Tuning an antibody against ribosome-binding factor A

The target is ribosome-binding factor A from Planctomycetota, possibly one domain of it: MRRRSLQIASNIQRELQNRLARGLSDPRIKGLITVTRVELSDDLKHAKAFISVMPDQHAKLTMHGLTSATGKLRREVMDRIHIKEMPTLRFVYDEGHKAQMEVMALLEKDRQQREERQPSDAEDPEA

The starting antibody Fv, numbered sequentially along each chain: VH: EVQLQESGPSLVKPSQTLSLTCSVTGDSMSNGFYNWIRKFPGNKLEYMGYIFGETSHYYNPSLKSRISITRDTSKNQYYLQLNSVTTEDTATYYCARSRLRTDKRYWGQGTTLTVSS VL: DVLMTQTPLSLPVSLGDQASISCRSSQSLVDSDGDTDLEWYLQKPGQSPKLLIYKASNRYSGVPDRFSGSGSGTDFTLKISRVEAEDLGVYYCFQNEFEPFTFGAGTKLELK

A model of the two together, with the target as the first chain:
Amino acid sequence: MRRRSLQIASNIQRELQNRLARGLSDPRIKGLITVTRVELSDDLKHAKAFISVMPDQHAKLTMHGLTSATGKLRREVMDRIHIKEMPTLRFVYDEGHKAQMEVMALLEKDRQQREERQPSDAEDPEA
Amino acid sequence: EVQLQESGPSLVKPSQTLSLTCSVTGDSMSNGFYNWIRKFPGNKLEYMGYIFGETSHYYNPSLKSRISITRDTSKNQYYLQLNSVTTEDTATYYCARSRLRTDKRYWGQGTTLTVSS
Amino acid sequence: DVLMTQTPLSLPVSLGDQASISCRSSQSLVDSDGDTDLEWYLQKPGQSPKLLIYKASNRYSGVPDRFSGSGSGTDFTLKISRVEAEDLGVYYCFQNEFEPFTFGAGTKLELK
């Protein structure tokens, strides 16, 4: 059922994000880690969790660390959600979200450069 | 108190399917990991896999498609099936329970199964 | 798979001796909460394995204080300060951080 598949994916994404926010002790895992989406296979037995890592320099090692921790993370998530069959879990780097975050960072850098050229405007109540 | 007890045949022929039952008493099977472990002649221990909840499972890749772990909620039992056995599957088989949020560990007494012609 | 290397494989002792058993994992066993997912089991003849130490250093309920576990990351030690006859058997280290969970090969503690 399509609605059930979306509910399961959303629950996995939420619990996985909550767990990753507490941090992991593997020294390869660094940066701000976001679970951008979870995709389930048609038979609901396999889940891909798409991962964004910020800043990007941490992404490669973080993905290796998450892959090593997959079994642990799957056990923790299934202990918290109520589903008949917990899918297998695989982490995939989110290339699309990476591109979006890079654009946002460039826009923020450009905004900061404009503000540095006109810092008095930022403190002016009329602005 | 939680107790686990293995049962099943003591002898299986090569190429057949090994089937064992673990009966759980003293607690419900919900919210726990129900494991199978075996000890080979020579005292080597191998973790085989678990079932959690209704049908969530994990299997050791060394056993691949030969292993199946299932449960029967109404009987408070869980089961091991191992297909296409060889003499290398001769071992003492243990069922065991663990949970993530406690350090309580419960083991059955073990059942020895021999694979021989 | 995480390889668990135990040494020695056989440890002859006299009663009252201190015994020390080493376990090395091929990967760090520190979990996300900072705990170390390493356990020590004793299996006496004719019995199932019994948990002695969990999370590297915590004694399980009912385990005498002559047993202590220590170690960090990849190197772990089980010590028995004064070996008693009831301590004889095979000791296993076990990691439950990474699937498949793996045991060391065992250390047989036996009388000289």
């Amino acid at each position: 059922m399509r609605r059930r598949s979306l509910q399961i994916a959303s629950n996995i994404q939420r619990e996985l994000q909550n767990r990753l926010a507490r941090g992991l002790s593997d020294p390869r895992i660094k940066g701000l880690i976001t679970v951008t989406r979870v995709e389930l296979s048609d038979d609901l037995k396999h889940a891909k969790a798409f991962i964004s890592v910020m800043p990007d320099q941490h992404a490669k090692l973080t993905m290796h660390g998450l892959t090593s921790a997959t079994g642990k993370l799957r056990r923790e998530v299934m202990d918290r959600i109520h589903i008949k069959e917990m899918p297998t879990l695989r982490f995939v780097y989110d290339e699309g979200h990476k591109a979006q975050m890079e654009v946002m960072a460039l826009l923020e850098k450009d905004r900061q450069q404009r503000e540095e050229r006109q810092p008095s405007d930022a403190e002016d109540p009329e602005a | 108190e939680v107790q686990l007890q293995e049962s099943g045949p003591s002898l299986v022929k090569p190429s057949q399917t090994l089937s064992l039952t673990c009966s759980v008493t003293g607690d419900s099977m919900s919210n726990g990991f129900y494991n199978w472990i075996r000890k080979f002649p020579g005292n080597k221990l191998e973790y085989m896999g678990y079932i959690f909840g209704e049908t969530s499972h994990y299997y050791n890749p060394s056993l691949k498609s030969r292993i199946s772990i299932t449960r029967d909620t109404s009987k408070n039992q869980y089961y091991l099936q191992l297909n296409s056995v060889t003499t290398e599957d001769t071992a003492t088989y243990y069922c065991a329970r663990s949970r993530l949020r406690t350090d309580k560990r419960y083991w059955g007494q073990g059942t020895t199964l021999t694979v021989s012609s | 798979d995480v390889l668990m290397t135990q040494t020695p494989l056989s440890l002859p002792v006299s009663l009252g001796d201190q015994a020390s058993i080493s376990c090395r994992s091929s990967q760090s066993l520190v979990d996300s909460d900072g705990d170390t997912d390493l356990e020590w089991y004793l299996q006496k003849p004719g019995q199932s394995p019994k948990l002695l130490i969990y999370k590297a250093s915590n004694r399980y309920s009912g385990v005498p204080d002559r047993f202590s576990g220590s170690g960090s990351g990849t190197d772990f030690t089980l010590k028995i300060s004064r070996v008693e006859a009831e301590d004889l058997g095979v000791y296993y280290c076990f990691q439950n951080e990474f699937e498949p969970f793996t045991f060391g090969a065992g250390t047989k503690l036996e009388l000289k």

All structures and binding outcomes here come from computational prediction, and none has been measured.

The first candidate carries light-chain D31R. In CDR-L1, D31 rests against the target's K72 and forms a salt bridge with it, while its backbone hydrogen-bonds to the target's S25. The candidate is predicted to bind worse, so the starting design remains the running best. The model cannot place the mutant reliably, but charge offers a likely reason: an attraction to the lysine becomes a repulsion.

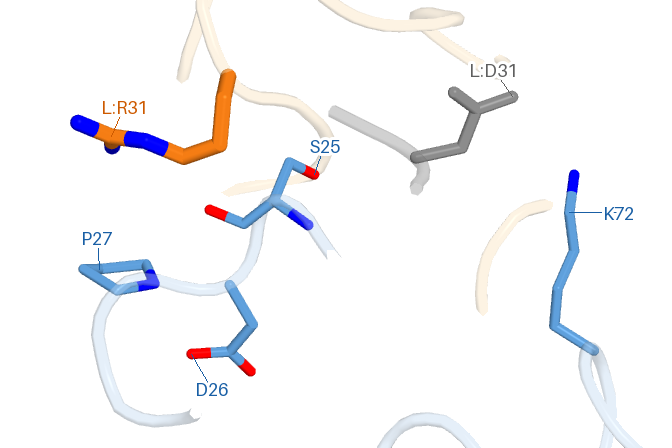
Light-chain D31R overlaid on the earlier pose near target S25 and K72, with the old side chain gray, the new one orange and target residues blue. Each close-up shows one of several predicted models, with close polar atoms joined by dashes; only those that persist from model to model count as bonds in the text.

Light-chain F101K replaces a CDR-L3 phenylalanine that lies against the target's R75. Predicted binding is far worse, and no dependable pose emerges. An aromatic ring makes a good surface for an arginine to rest on, whereas lysine probably both removes that surface and brings like charges together.

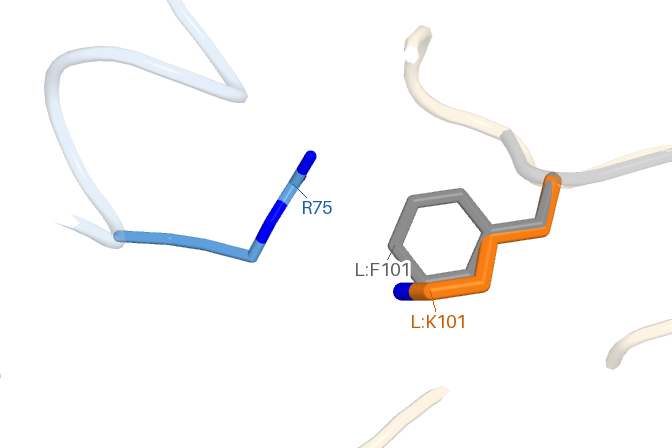
Light-chain F101K overlaid on the earlier pose beside target R75.

In CDR-H2, heavy-chain S56I changes a serine that touches the target's M86 and hydrogen-bonds to its backbone. This candidate is predicted to bind far worse. Its placement is uncertain, though isoleucine has no hydroxyl to make that bond and may be too bulky so close to the target's main chain.

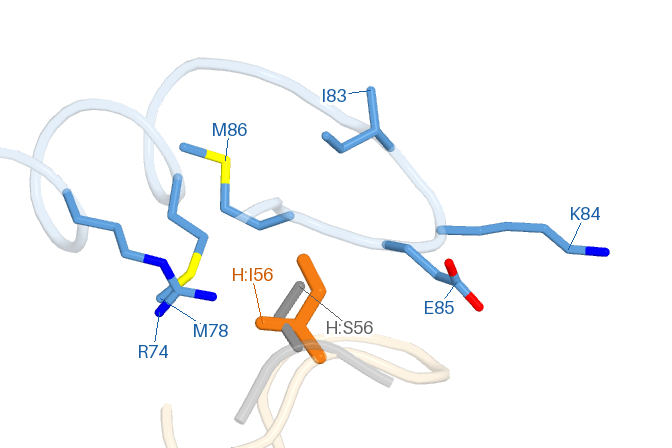
Heavy-chain S56I with target R74, M78 and I83 through M86.

Heavy-chain Y58A trims a CDR-H2 tyrosine that has no lasting contact with the target. The model predicts far worse binding and settles on no clear arrangement. The contacts do not explain this, although the ring may support its own loop or the pairing of the antibody chains.

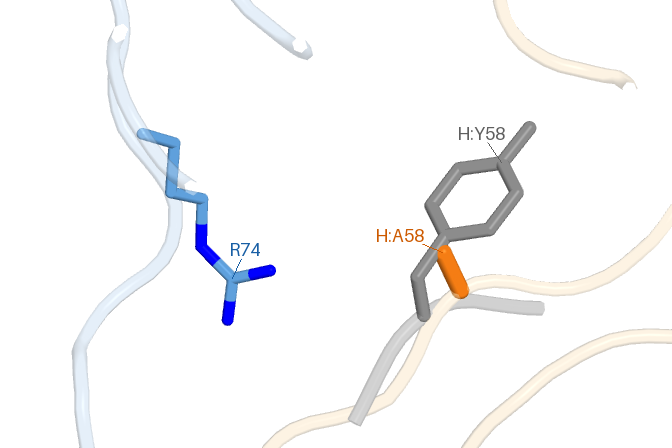
Heavy-chain Y58A near target R74.

Light-chain F101V returns to the phenylalanine against the target's R75. The result is far worse predicted binding, without a trustworthy pose. Valine is uncharged, so repulsion cannot be the whole story at this position. A small hydrophobic group apparently cannot stand in for the broad ring.

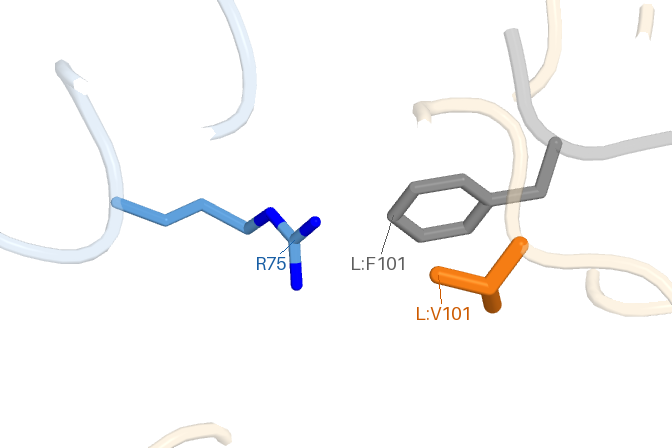
Light-chain F101V beside target R75.

Heavy-chain H57D alters a CDR-H2 residue whose backbone hydrogen-bonds to the target's R74. It is predicted to bind far worse, and the model is unsure where it sits. Aspartate could make the same backbone bond, so the cause is unclear. The new charge may disturb the loop or repel the target's nearby E85.

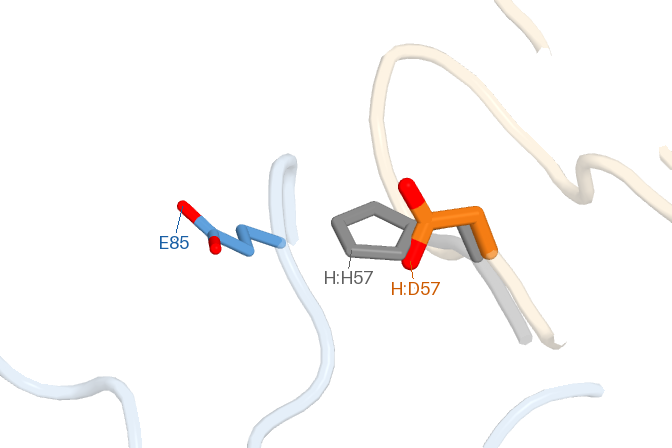
Heavy-chain H57D near target E85.

Heavy-chain N31R lengthens a CDR-H1 residue that makes no consistent contact with the target. The candidate is predicted to bind better and becomes the running best. The arginine hydrogen-bonds to the backbone of the target's M78, D79 and I81 and leans on its H82. Here a target helix ends, and helix ends of this kind expose carbonyl oxygens. A long, positive hydrogen-bond donor probably reaches them where asparagine could not.

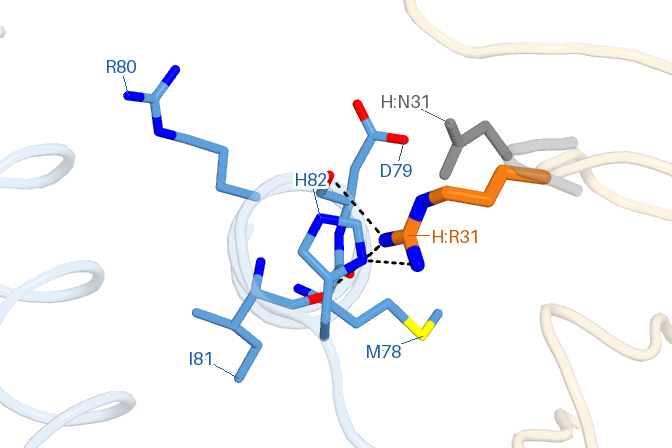
Heavy-chain N31R with target M78 through H82.

With that arginine in place, heavy-chain L100Y changes a CDR-H3 leucine nestled against the target's R75, E76 and D79. Binding is predicted to be far worse, and the complex has no reliable geometry. Leucine probably fits among the carbon portions of these charged side chains, in a space that may not admit a large, rigid ring.

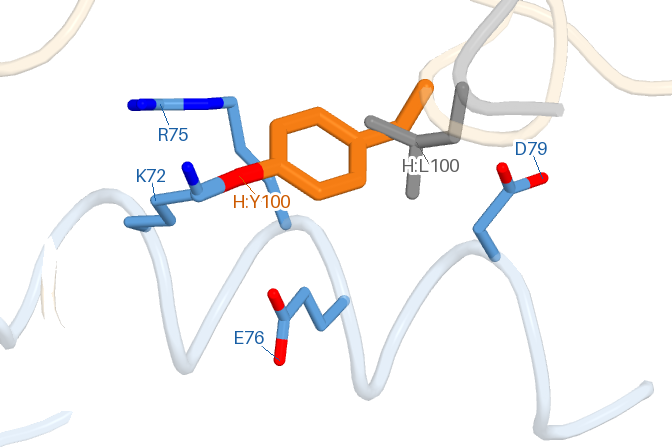
Heavy-chain L100Y with target K72, R75, E76 and D79.

Light-chain F101Y adds a hydroxyl to the ring that meets the target's R75. This candidate is predicted to bind worse, and the phenylalanine stays. Tyrosine still lies against R75 and even hydrogen-bonds to it, so the contacts alone do not account for the loss. Keeping the ring plausibly makes it milder than with lysine or valine, while burying the hydroxyl may cost more than the new bond repays.

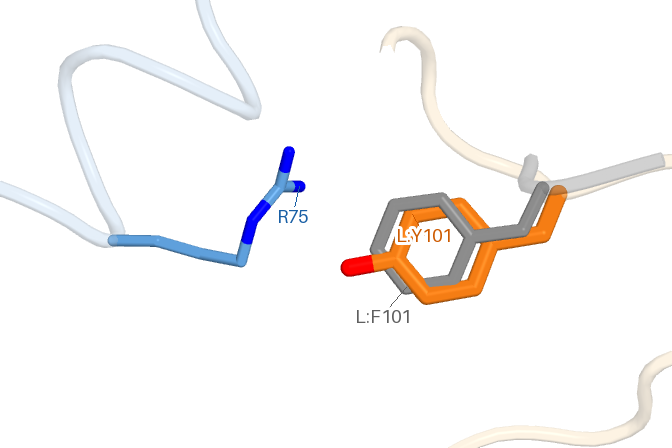
Light-chain F101Y beside target R75.

Heavy-chain L100K puts a positive charge in place of the leucine touching the target's R75, E76 and D79. The prediction is far worse binding, with no firm placement. Although lysine could in principle pair with either acid, it would also sit by R75, and it likely fills the space less well than branched, nonpolar leucine.

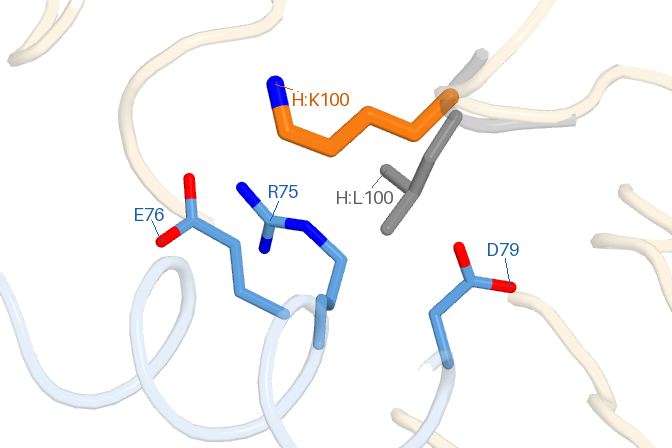
Heavy-chain L100K with target R75, E76 and D79.

Light-chain S32T adds a methyl group to a CDR-L1 serine that hydrogen-bonds to the target's R19 and touches its L24. Predicted binding is better, and the mutation joins the running best. Threonine keeps those interactions and also meets the target's K72 and L73 and hydrogen-bonds to its E76. The threonine's backbone bonds to R19 and to the target's main chain at S25. The methyl probably fills a small gap and steadies the loop without sacrificing the hydroxyl.

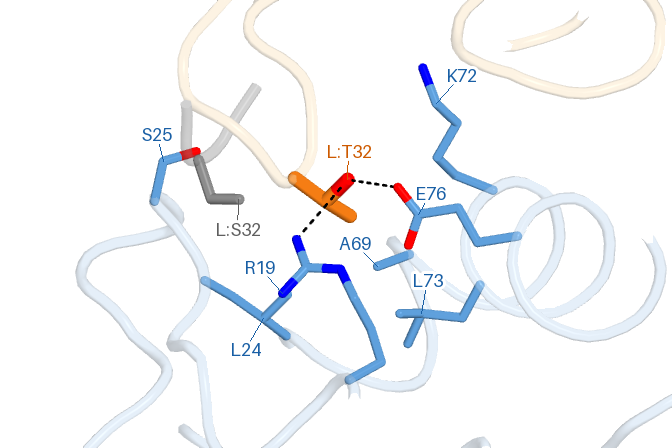
Light-chain S32T, with the old binder overlaid on the new pose, among target R19, L24, S25, K72, L73 and E76.

Light-chain E97L replaces a CDR-L3 glutamate that forms a salt bridge with the target's K72 and a backbone hydrogen bond to its R75. The candidate is predicted to bind better, making it the new running best. Leucine preserves the backbone bond and lies against K72. Because light-chain D31 and D37 already pair with that lysine, another acid may add little, and covering the lysine's carbon chain may be worth more.

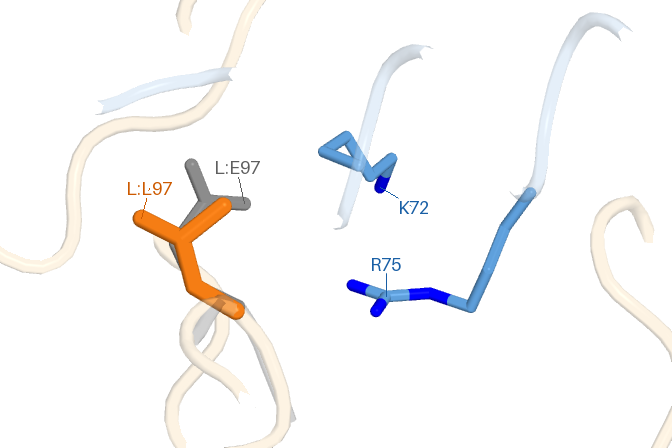
Light-chain E97L with target K72 and R75.

Heavy-chain Y50L removes a CDR-H2 tyrosine that hydrogen-bonds to the target's R74 and presses against its R75 and M78. It is predicted to bind far worse. Leucine holds no stable contact, and heavy-chain R31 loses its bonds to the target's M78 and I81. New interactions elsewhere, including a salt bridge from heavy-chain R97 to the target's E126, do not compensate. The tyrosine's reach and hydroxyl seem to anchor this part of the interface.

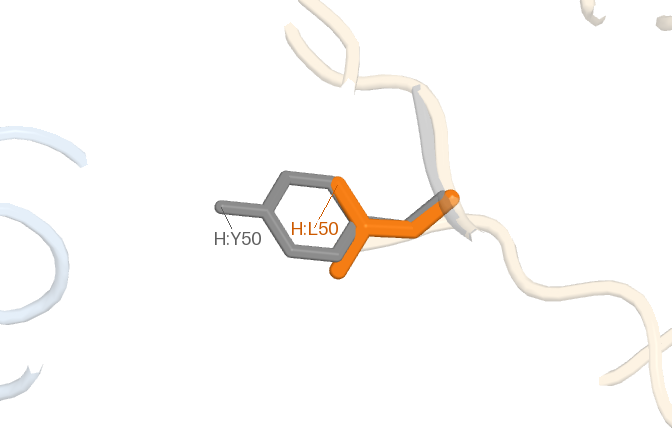
Heavy-chain Y50L, with the old binder overlaid on the new pose and no target residue near enough to draw.

Light-chain G34L gives a side chain to a CDR-L1 glycine whose backbone, in the running best, hydrogen-bonds to the target's S25. Far worse binding is predicted. Leucine touches S25 but lacks the hydrogen bond, and light-chain T32 loses contact with the target's K72 and L73. Glycine probably permits a close approach or a loop shape that leucine cannot adopt.

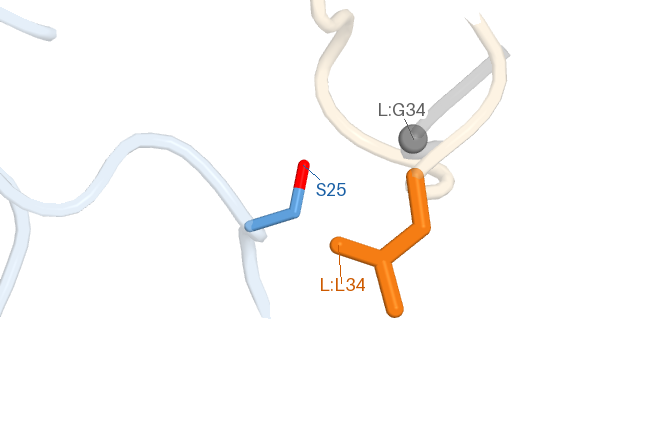
Light-chain G34L beside target S25.

Heavy-chain L100N swaps the leucine against the target's R75, E76 and D79 for a polar residue of similar size. This candidate is predicted to bind far worse. Asparagine makes no sustained contact with the target, which suggests that the site needs a nonpolar surface as well as the proper size.

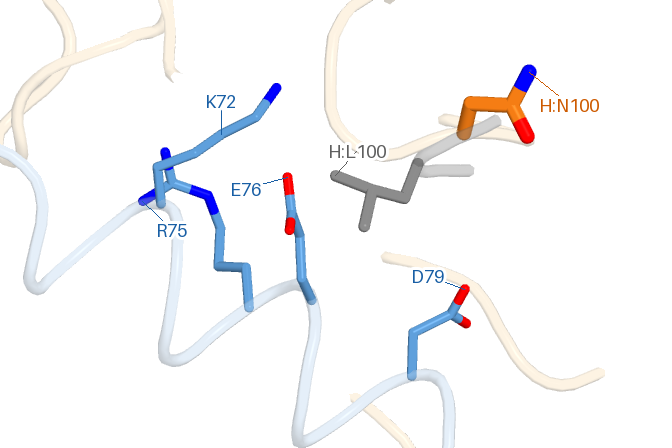
Heavy-chain L100N with target K72, R75, E76 and D79.

Heavy-chain L100T tries a shorter, branched residue at the same spot on the target's R75, E76 and D79. Predicted binding is worse, so leucine remains. Threonine touches R75 and hydrogen-bonds to D79 but no longer meets E76. The salt bridge to D79 passes from heavy-chain R101 to R99, and the backbone bonds of heavy-chain H57 and light-chain D31 to the target disappear. Its methyl may preserve some of leucine's packing, which would explain a smaller loss than with tyrosine, lysine or asparagine.

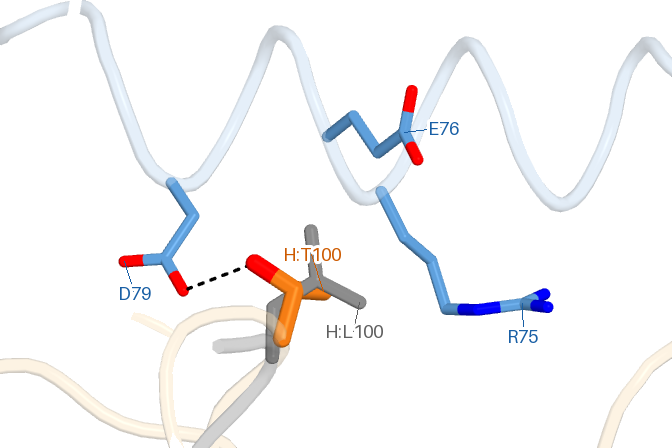
Heavy-chain L100T, with the old binder overlaid on the new pose, beside target R75, E76 and D79.

The best design overall combines heavy-chain N31R with light-chain S32T and E97L. It has a confidently modelled interface and is predicted to bind far better than the starting antibody.

Its sequence: VH: EVQLQESGPSLVKPSQTLSLTCSVTGDSMSRGFYNWIRKFPGNKLEYMGYIFGETSHYYNPSLKSRISITRDTSKNQYYLQLNSVTTEDTATYYCARSRLRTDKRYWGQGTTLTVSS VL: DVLMTQTPLSLPVSLGDQASISCRSSQSLVDTDGDTDLEWYLQKPGQSPKLLIYKASNRYSGVPDRFSGSGSGTDFTLKISRVEAEDLGVYYCFQNLFEPFTFGAGTKLELK

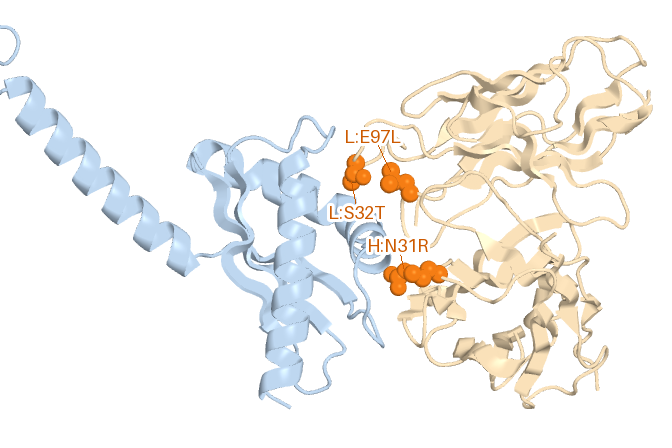
The final complex, with the target pale blue, the antibody pale orange and the mutated side chains as orange spheres.

The predictions favor a binder that covers the target's helix from K72 to D79 with closely fitting side chains. Around the target's R75, they favor phenylalanine at light-chain 101, tyrosine at heavy-chain 50 and leucine at heavy-chain 100. The target's K72 suits a mixture of acids, such as light-chain D31, and nonpolar contact from light-chain L97. At the edges, the preference is for residues that hydrogen-bond to the target's backbone: arginine at heavy-chain 31 for the helix end, serine at heavy-chain 56 for M86, and threonine and glycine at light-chain 32 and 34 for S25.

The predictions disfavor positive charge beside the target's K72 or R75, added bulk at heavy-chain 56 or light-chain 34, and trading a snug nonpolar fit for an extra hydrogen bond. They also favor keeping heavy-chain H57 and Y58, whose side chains seem to matter in ways that direct contacts do not reveal.